The target was the VRR-NUC domain-containing protein from Agathobacter rectalis, possibly a single domain of it.

Target sequence: MQEKDIEKKLRIGIKGIGGLCLKWVSPGYTGVPDRMILLPGGIIRFAELKAPGKTERKRQIVVQRILRHMGFIVYNSVDSVDKVQHIVAECKEVIQHNE

Starting antibody Fv, with heavy and light chains each numbered sequentially: VH: EVQLVESGGGLVQPGGSLRLSCAASEFTVKFSAMSWVRQAPGKGLEWVSVISDSGNIYYADSVKGRFTISRDNSKNTLYLQMNSLRAEDTGVYYCARLESLLLEYWGQGTLVTVSS VL: DIQMTQSPSSLSASVGDRVTITCQASQDVDQFLNWYQQKPGKAPKLLIFDIKILQTGVPSRFSASGSGTDFTFTISSLQPEDIATYYCHQGDDSTSTFGQGTRLEIK

The two are predicted to dock like this:
């Protein structure tokens, strides 16, 4: 199963519940998650789809801890259809509570 | 709230076996990094095993070949199968959930006593 | 394996005292050095991660610093509820090591 197939399923799933799943590129600040998930109600979450190499994983972990400490939800190791479906269901639930 | 409830501890003879369970609520064990940490009476914390959010499994050297970490996703439960138990395995066994490799959520622990 | 050595093994202090605990790693742990509190009869609780960042809800009297192999944990004004054993910790994807612990008592 390829990363691009998982990315597409996540992007389409999030769009189907009224959100946007955008690629996050942050020049000058390394290790940010691959994706920003924007949901109705002004809610932002993050997702990491890449299978990390050992050297890159340390920086990714540091950034994930920073984001989580600020109060953001970060979905890690998004590498299966089952996990994508789980994430979409969680995001749908938070949209409904915000209504 | 995230909750972790360990069970299955008890008295067992050296060389015996025991299976610990950790029932989870408010999160999905299948998609989470989970760990076992133990503490001998009056002693410090000792990490035992981890199953990562990618499904990779690692053990402390002191338990390799004797202990097996696993999960049953249908029951949302983490397990620790302990075989060939020794007196030095005596202690309280905690189940923990990791967030970005931090042991943020802990259960109450279950006591394992290995004694003849 | 990385070994973590705490000093002192135990200490006794009065309410209001400044308390300092040190932790030495057998090799450089980068910024992956954390501190846990364990009150008697309870599970451990994460207090500080990545050397100096306080976990949500942890009182500001707790702080920590350090780099490389040498780390310090401080309680600026000891309170009765701070009776606990304190552990430094390091870990990556595959291994995790706690210090031997520092037992803190109130005089």
């Amino acid at each position: 199963m390829q990363e691009k197939d998982i990315e597409k399923k996540l992007r389409i799933g999030i769009k189907g519940i009224g959100g946007l799943c955008l690629k996050w590129v942050s020049p000058g600040y390394t290790g940010v998650p691959d994706r920003m998930i924007l949901l109705p109600g002004g809610i932002i979450r993050f997702a990491e789809l890449k299978a990390p190499g050992k050297t890159e994983r340390k920086r990714q972990i540091v950034v994930q801890r920073i984001l989580r400490h600020m109060g953001f939800i970060v979905y890690n190791s998004v590498d299966s259809v089952d996990k994508v479906q789980h994430i979409v269901a969680e995001c749908k639930e938070v949209i409904q509570h915000n209504e | 709230e995230v909750q972790l409830v360990e069970s299955g501890g008890g008295l067992v003879q050296p060389g015996g076996s025991l299976r610990l369970s950790c029932a989870a609520s408010e999160f999905t064990v299948k998609f989470s990094a989970m760990s076992w940490v133990r503490q001998a009476p009056g002693k410090g914390l000792e990490w035992v095993s981890v199953i990562s959010d990618s499904g990779n499994i690692y053990y402390a050297d002191s338990v390799k070949g004797r202990f097996t970490i696993s999960r049953d996703n249908s029951k949302n439960t983490l397990y620790l199968q302990m075989n060939s138990l020794r007196a030095e395995d005596t202690g309280v066994y905690y189940c923990a959930r990791l967030e970005s490799l931090l042991l943020e959520y802990w259960g109450q622990g279950t006591l394992v006593t290995v004694s003849s | 394996d990385i070994q973590m050595t705490q000093s002192p093994s135990s200490l006794s202090a009065s309410v209001g005292d400044r308390v300092t605990i040190t932790c030495q790693a057998s090799q450089d742990v980068d910024q992956f050095l954390n501190w846990y509190q364990q009150k008697p009869g309870k599970a451990p609780k994460l207090l500080i991660f990545d050397i100096k960042i306080l976990q949500t809800g942890v009182p500001s009297r707790f702080s920590a610093s350090g780099s490389g192999t040498d780390f310090t944990f401080t309680i600026s004004s000891l309170q009765p509820e701070d009776i606990a054993t304190y552990y430094c910790h390091q870990g990556d994807d595959s291994t995790s090591t706690f210090g031997q612990g520092t037992r803190l008592e109130i005089k």

All structures and binding effects described here were inferred by computation, and none was measured.

## Trial 1: light 53, 91 and 92

The variant with light p.Ile53Val, p.Gly91Ala and p.Asp92Tyr gave a loss of predicted affinity against the starting design. In CDR-L2, Val53 rested against target His69 as isoleucine had. In CDR-L3, where neither original residue had a steady contact, Ala91 grazed target Arg65, and Tyr92 packed against target Lys58 and made a backbone hydrogen bond with it.

Elsewhere, heavy Glu99 stopped packing against target Arg68, and light Asp93 lost its salt bridge to target Arg57. The losses may have outweighed the gains, but no single substitution could be blamed. The starting design remained the working design.

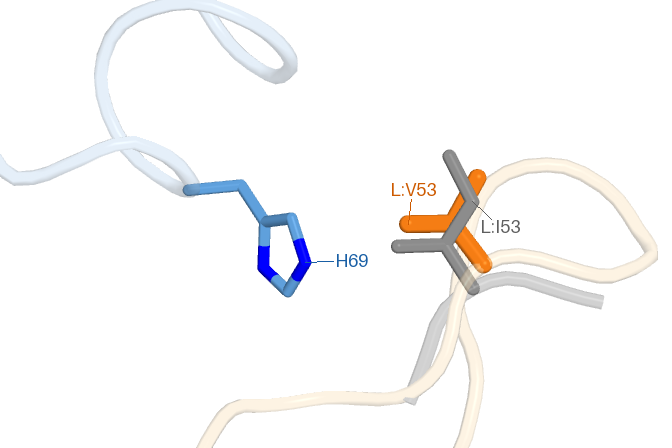
Light p.Ile53Val beside target His69, with the old side chain in gray, the new one in orange and target residues in blue. In every panel, a dashed line is a polar contact in that particular model; the description keeps to bonds found in a majority of the models.

## Trial 2: heavy 31, 99 and 102

Heavy p.Phe31Tyr, p.Glu99Tyr and p.Leu102Tyr left the predicted hold on the target far looser than the working design's. Phe31 in CDR-H1 had lain against target Asp82, Lys83 and His86. In CDR-H3, Glu99 had packed and formed a salt bridge with target Arg68, while Leu102 had leaned on target Arg65.

The variant could not be placed reliably, so its new contacts were unknown. Removing a complementary charge while crowding CDR-H3 with aromatic rings was a plausible cause. All three substitutions were dropped.

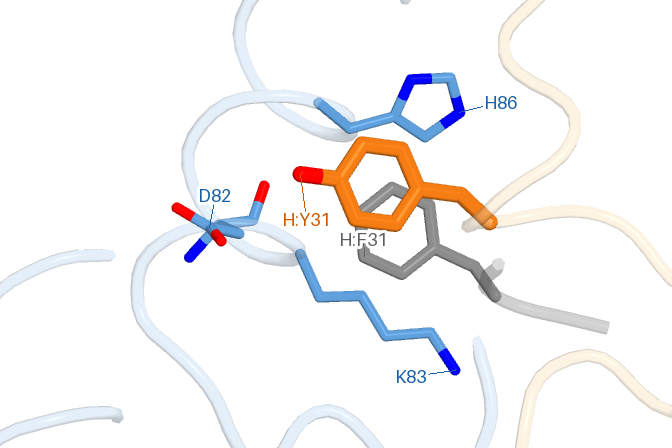
Heavy p.Phe31Tyr with target Asp82, Lys83 and His86.

## Trial 3: heavy 31 and light 93

The variant carrying heavy p.Phe31Val and light p.Asp93Ile was predicted to perform far worse than the working design. No dependable binding orientation emerged. Valine would cover much less of target Asp82, Lys83 and His86 than the phenylalanine ring had, and isoleucine could not reproduce the salt bridge from Asp93 to target Arg57. Either change might have contributed, and neither was kept.

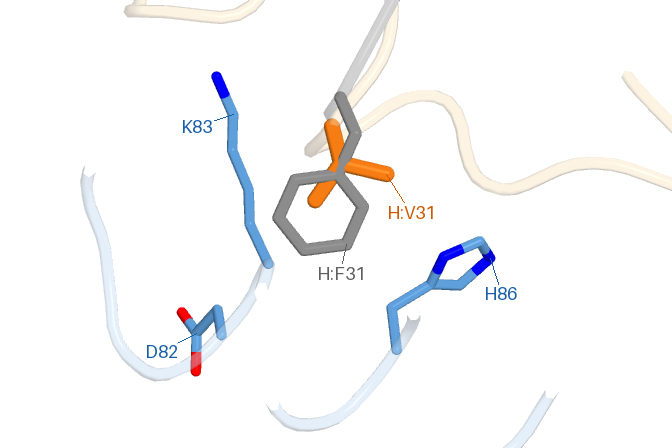
Heavy p.Phe31Val with target Asp82, Lys83 and His86.

## Trial 4: light 50

With light p.Asp50Arg, predicted affinity was greatly diminished relative to the working design. Asp50 in CDR-L2 had packed against target Arg65 and formed a salt bridge with it, whereas the variant had no trustworthy placement. As the only change, this substitution accounted for the result. A long, positive side chain facing another arginine probably brought both repulsion and crowding, and it was discarded.

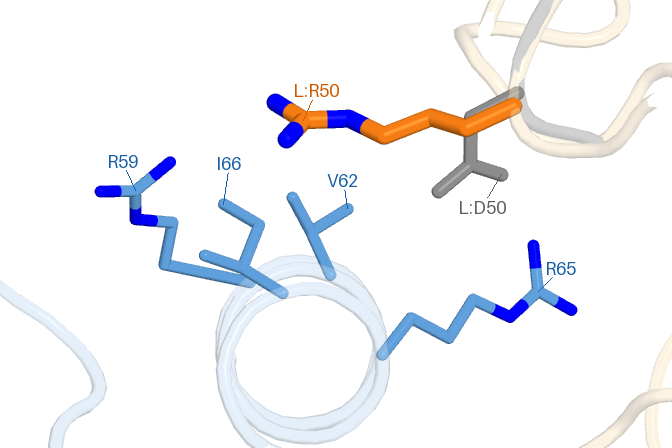
Light p.Asp50Arg laid onto the working design's pose, with target Arg59, Val62, Arg65 and Ile66.

## Trial 5: light 49 and 50

In the modelled complex, light p.Phe49Ile with p.Asp50Ser was a roughly affinity-neutral change. The framework residue Phe49 had packed against target Arg65 and His69, but isoleucine made no lasting contact. Ser50 replaced the salt bridge and packing at Arg65 with a hydrogen bond, and heavy Ser100 lost its hydrogen bond to target Gln64.

These losses did not explain the parity. It did suggest that a small polar partner for Arg65 could suffice at light 50, even without a charge. The working design stayed unchanged.

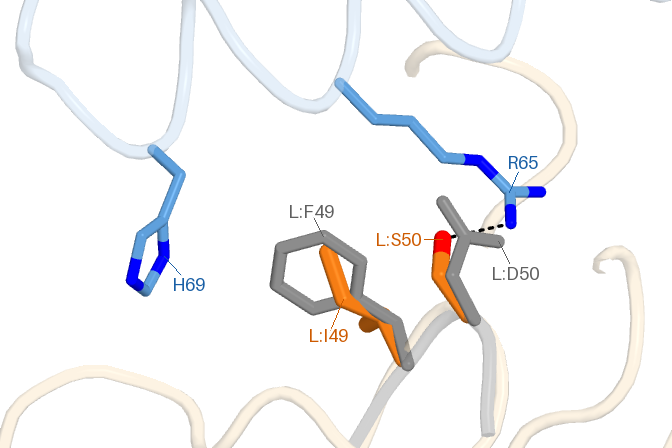
Light p.Asp50Ser and p.Phe49Ile with target Arg65 and His69.

## Trial 6: heavy 53 and light 93

Under heavy p.Asp53Gly and light p.Asp93Thr, predicted binding was worse than the working design's. Asp53 in CDR-H2 had hydrogen-bonded to Asn76 and Ser77 in a target loop, and glycine, lacking a side chain, kept no steady contact. Thr93 likewise gave up the packing and salt bridge with target Arg57. Removing these polar links without replacement probably caused the decline, although their shares could not be separated. The pair was set aside.

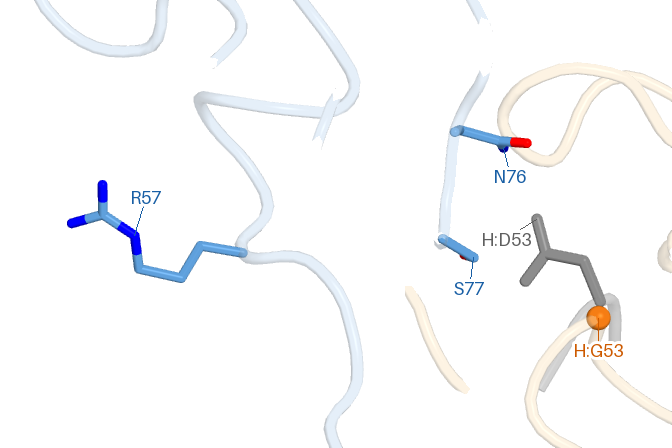
Heavy p.Asp53Gly with target Arg57, Asn76 and Ser77.

## Trial 7: heavy 100

The heavy p.Ser100Leu variant came out near parity with the working design in predicted affinity. Ser100 in CDR-H3 had hydrogen-bonded to target Gln64, packed against target Arg65 and made a backbone hydrogen bond with that arginine. Leucine kept the backbone bond and lost the Gln64 bond, packing instead against target Gln64, Arg65, Arg68 and Asn76.

Heavy Ser54 also gained a hydrogen bond to target Asp79, while heavy Asp53 lost its bond to target Ser77 and light Phe32 stopped packing on Arg65. Broader packing apparently just balanced the losses, and serine was retained.

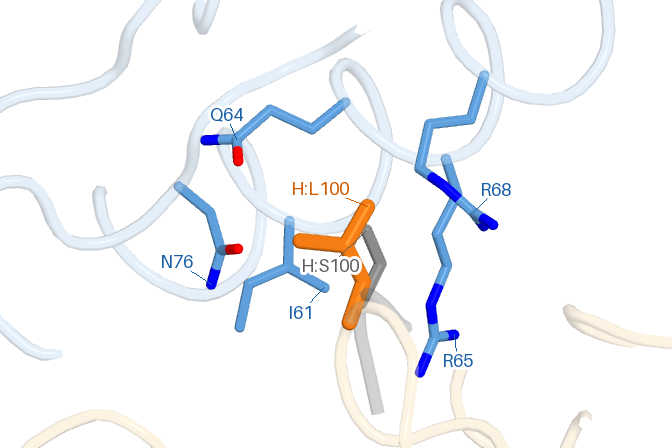
Heavy p.Ser100Leu with target Ile61, Gln64, Arg65, Arg68 and Asn76.

## Trial 8: heavy 100

Heavy p.Ser100Tyr made the computed grip on the target much looser than the working design's. Where serine had bonded to target Gln64 and Arg65, tyrosine yielded no credible complex. Since leucine had been tolerated, this site on the target helix seemed to have some spare room, though probably too little for a long, rigid aromatic side chain. Serine stayed.

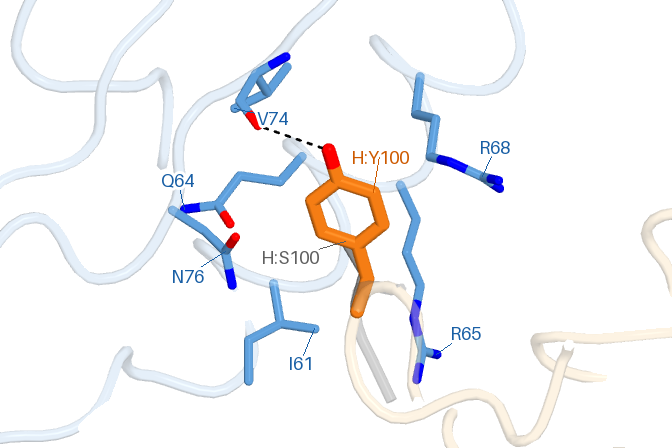
Heavy p.Ser100Tyr with target Ile61, Gln64, Arg65, Arg68, Val74 and Asn76.

## Trial 9: heavy 31 and light 50

The variant combining heavy p.Phe31Tyr and light p.Asp50Trp performed far worse than the working design in predicted binding. Its position on the target was too uncertain to show what became of the Phe31 packing on target Asp82, Lys83 and His86. Tryptophan necessarily removed the salt bridge to target Arg65 and added considerable bulk. The earlier serine and arginine results made that bulk a reasonable suspect, without clearing Tyr31. Both were dropped.

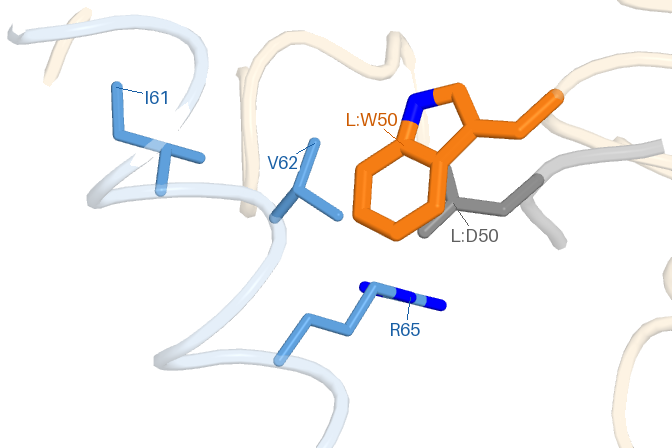
Light p.Asp50Trp with target Ile61, Val62 and Arg65.

## Trial 10: heavy 31 and 101

With heavy p.Phe31Tyr and p.Leu101Glu, predicted affinity fell below that of the working design. Tyr31 preserved the packing on target Asp82, Lys83 and His86 and added a hydrogen bond to Asp82. Glu101 in CDR-H3 still packed against target Ile61, as leucine had. Light Asp92 gained a salt bridge to target Lys58, while light Asp93 lost its bridge to target Arg57.

Pressing a carboxylate against nonpolar Ile61 probably carried a cost, because the charge would shed water for little return. Tyrosine could evidently fit at heavy 31, but its own effect was never isolated. Neither substitution was kept.

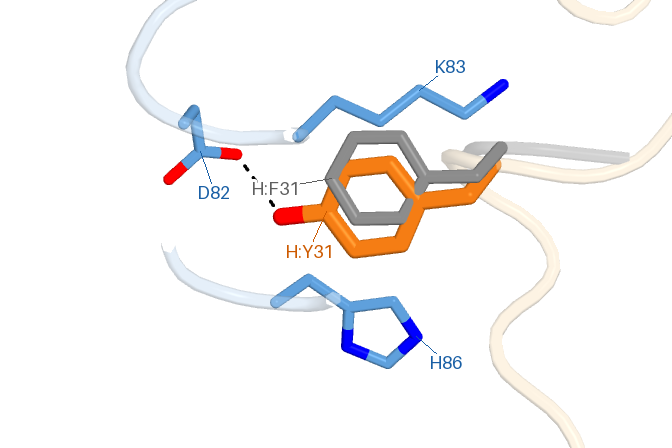
Heavy p.Phe31Tyr with target Asp82, Lys83 and His86.

## Trial 11: heavy 28 and light 91

For the modelled complex, heavy p.Thr28Pro with light p.Gly91Asp was an affinity-enhancing change. Thr28 in CDR-H1 had only brushed target His86, whereas the proline ring packed against it. Asp91 formed a salt bridge to target Arg65 from a position that had made no steady contact, joining light Asp50 as an acidic partner for that arginine.

Light Asp92 also gained a salt bridge to target Lys58. Heavy Glu99 lost its packing on target Arg68, light Asp50 its packing on Arg65, and light Asp93 its bridge to target Arg57. The Glu99 and Asp93 losses had also appeared in trial 1, so they were evidently affordable in the right setting. Both substitutions plausibly helped, and they entered the working design together.

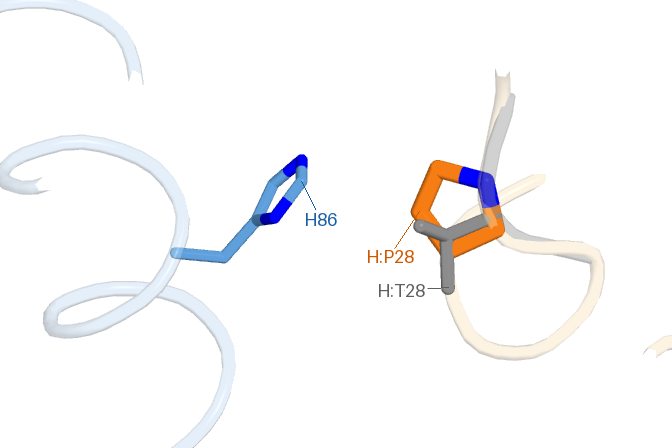
Heavy p.Thr28Pro with target His86.

## Trial 12: heavy 100 and light 34

Under heavy p.Ser100Asn and light p.Asn34Phe, computed binding was far worse than that of the updated working design. Ser100 had been hydrogen-bonding to target Gln64 and Arg68 besides holding target Arg65, and Asn34 in CDR-L1 had lightly touched Arg65. The variant settled into no reliable orientation.

Leucine's earlier fit at heavy 100 argued against asparagine simply being too big. Altered hydrogen bonding there, or phenylalanine crowding the surroundings of Arg65, might have been responsible. Both were discarded.

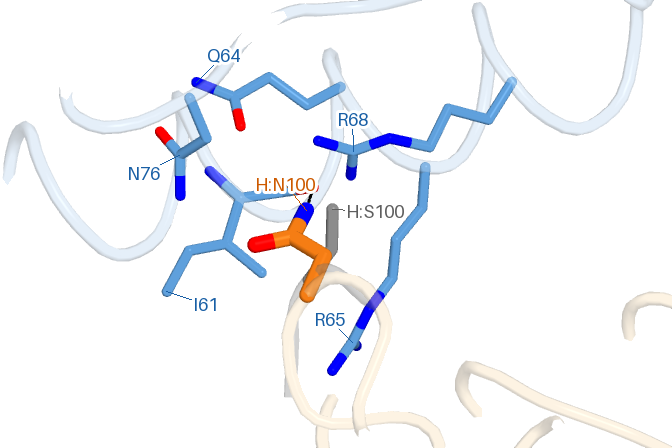
Heavy p.Ser100Asn with target Ile61, Gln64, Arg65, Arg68 and Asn76.

## Trial 13: light 92

The light p.Asp92Tyr variant gave a gain in predicted affinity over the working design. Tyrosine exchanged the salt bridge to target Lys58 for packing and a backbone hydrogen bond with the same residue. Lysine has a long hydrocarbon stem that suits an aromatic ring, and covering it may have been worth more than pairing with its charged tip.

The same substitution had made the same contacts in trial 1. That variant's decline therefore probably reflected its other substitutions or the different background, which lacked heavy Pro28 and light Asp91. Tyr92 was carried forward.

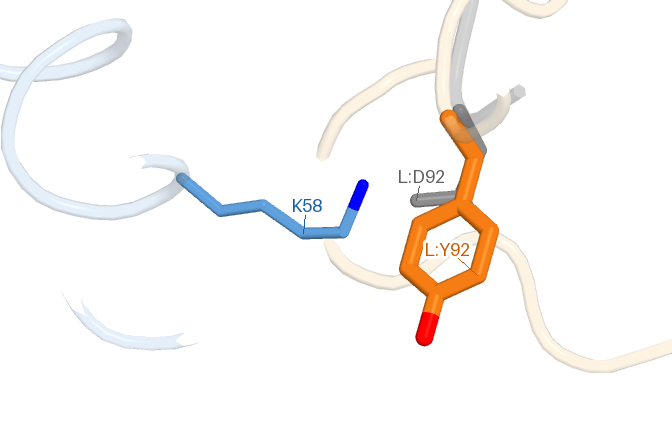
Light p.Asp92Tyr with target Lys58.

## Trial 14: light 32, 50 and 92

Light p.Phe32Tyr, p.Asp50Arg and p.Tyr92His left the predicted hold far weaker than the working design's. Phe32 in CDR-L1 had packed against target Lys58, Ile61, Val62 and Arg65, Asp50 had formed a salt bridge to Arg65, and Tyr92 had engaged Lys58. No convincing complex was obtained for the variant. Arg50 alone had been similarly damaging in trial 4, so little could be concluded about Tyr32 or His92. None was kept.

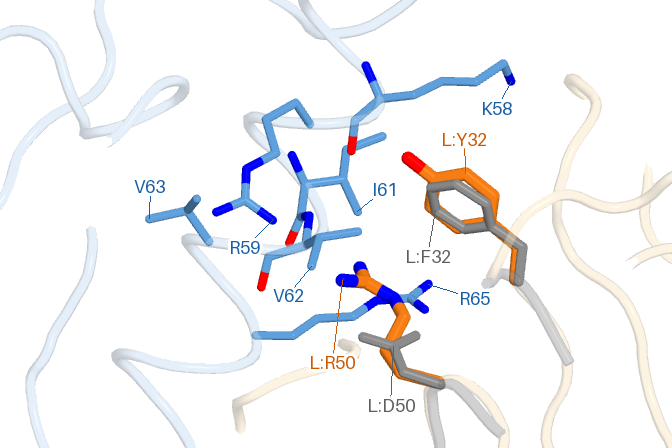
Light p.Phe32Tyr and p.Asp50Arg laid onto the working design's pose, with target Lys58, Arg59, Ile61, Val62, Val63 and Arg65.

## Trial 15: heavy 33, light 29 and 55

The variant with heavy p.Ala33Ser, light p.Val29Ile and light p.Gln55Lys was predicted to perform better than the working design. Heavy 33 in CDR-H1 and light 29 in CDR-L1 had no steady target contact before or after, and Lys55 in CDR-L2 only skimmed target His69, as glutamine had.

The gains lay elsewhere: heavy Ser100 packed against target Arg65, and light Leu54 made a backbone hydrogen bond with His69. The substitutions may have subtly reshaped the loops, but their own contacts did not explain the improvement. All three were carried forward.

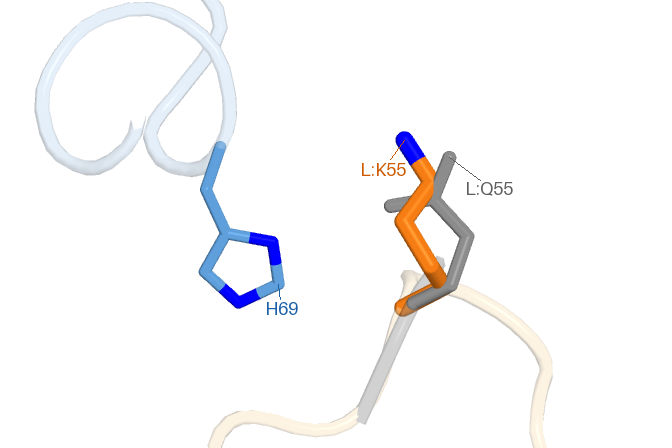
Light p.Gln55Lys with target His69.

## The resulting design

The best design overall came from trial 15. It carried heavy p.Thr28Pro and p.Ala33Ser with light p.Val29Ile, p.Gln55Lys, p.Gly91Asp and p.Asp92Tyr. Its predicted binding was far better than the starting design's, and its interface was modelled with confidence.

Final sequence: VH: EVQLVESGGGLVQPGGSLRLSCAASEFPVKFSSMSWVRQAPGKGLEWVSVISDSGNIYYADSVKGRFTISRDNSKNTLYLQMNSLRAEDTGVYYCARLESLLLEYWGQGTLVTVSS VL: DIQMTQSPSSLSASVGDRVTITCQASQDIDQFLNWYQQKPGKAPKLLIFDIKILKTGVPSRFSASGSGTDFTFTISSLQPEDIATYYCHQDYDSTSTFGQGTRLEIK

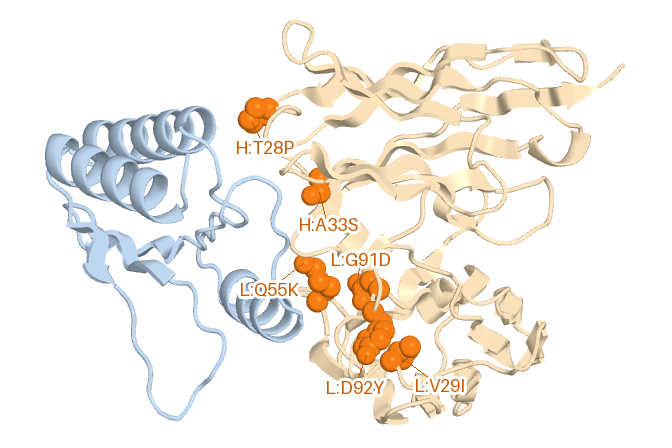
The whole final complex, with the target in pale blue, the binder in pale orange and side chains that differ from the start as orange spheres.

## What the predictions favored

The interface centered on the target helix running from Lys58 to His69, especially Arg65. The predictions favored acidic partners for that arginine at light 50 and 91, with packing from light Phe32, light Phe49 and heavy Leu102. Serine at light 50 was tolerated alongside Ile49. At heavy 100, serine supplied hydrogen bonds to target Gln64 and Arg68, and leucine did about as well when tried.

Along the same helix, the favored design placed an aromatic ring at light 92 against target Lys58, nonpolar heavy Leu101 against Ile61, and light Gln31 and Phe32 against Val62. Heavy Glu99 packed on target Arg68, while light Phe49, Ile53 and the Leu54 backbone met His69. The starting salt bridge to target Arg57 was dispensable.

At the second patch, rings at heavy 28 and 31 covered target His86, with Phe31 extending over Asp82 and Lys83. Those two charges paired with heavy Lys30 and Asp53, respectively. Short polar side chains at heavy 53 and 54 bonded to the target loop at Asn76, Ser77 and Asp79.

The clearest things to avoid were arginine at light 50 and tyrosine at heavy 100, each strongly disfavored on its own. On the weaker evidence of combined substitutions, the predictions also argued against added bulk around target Arg65, a charge against target Ile61, and shrinking heavy 31 or 53.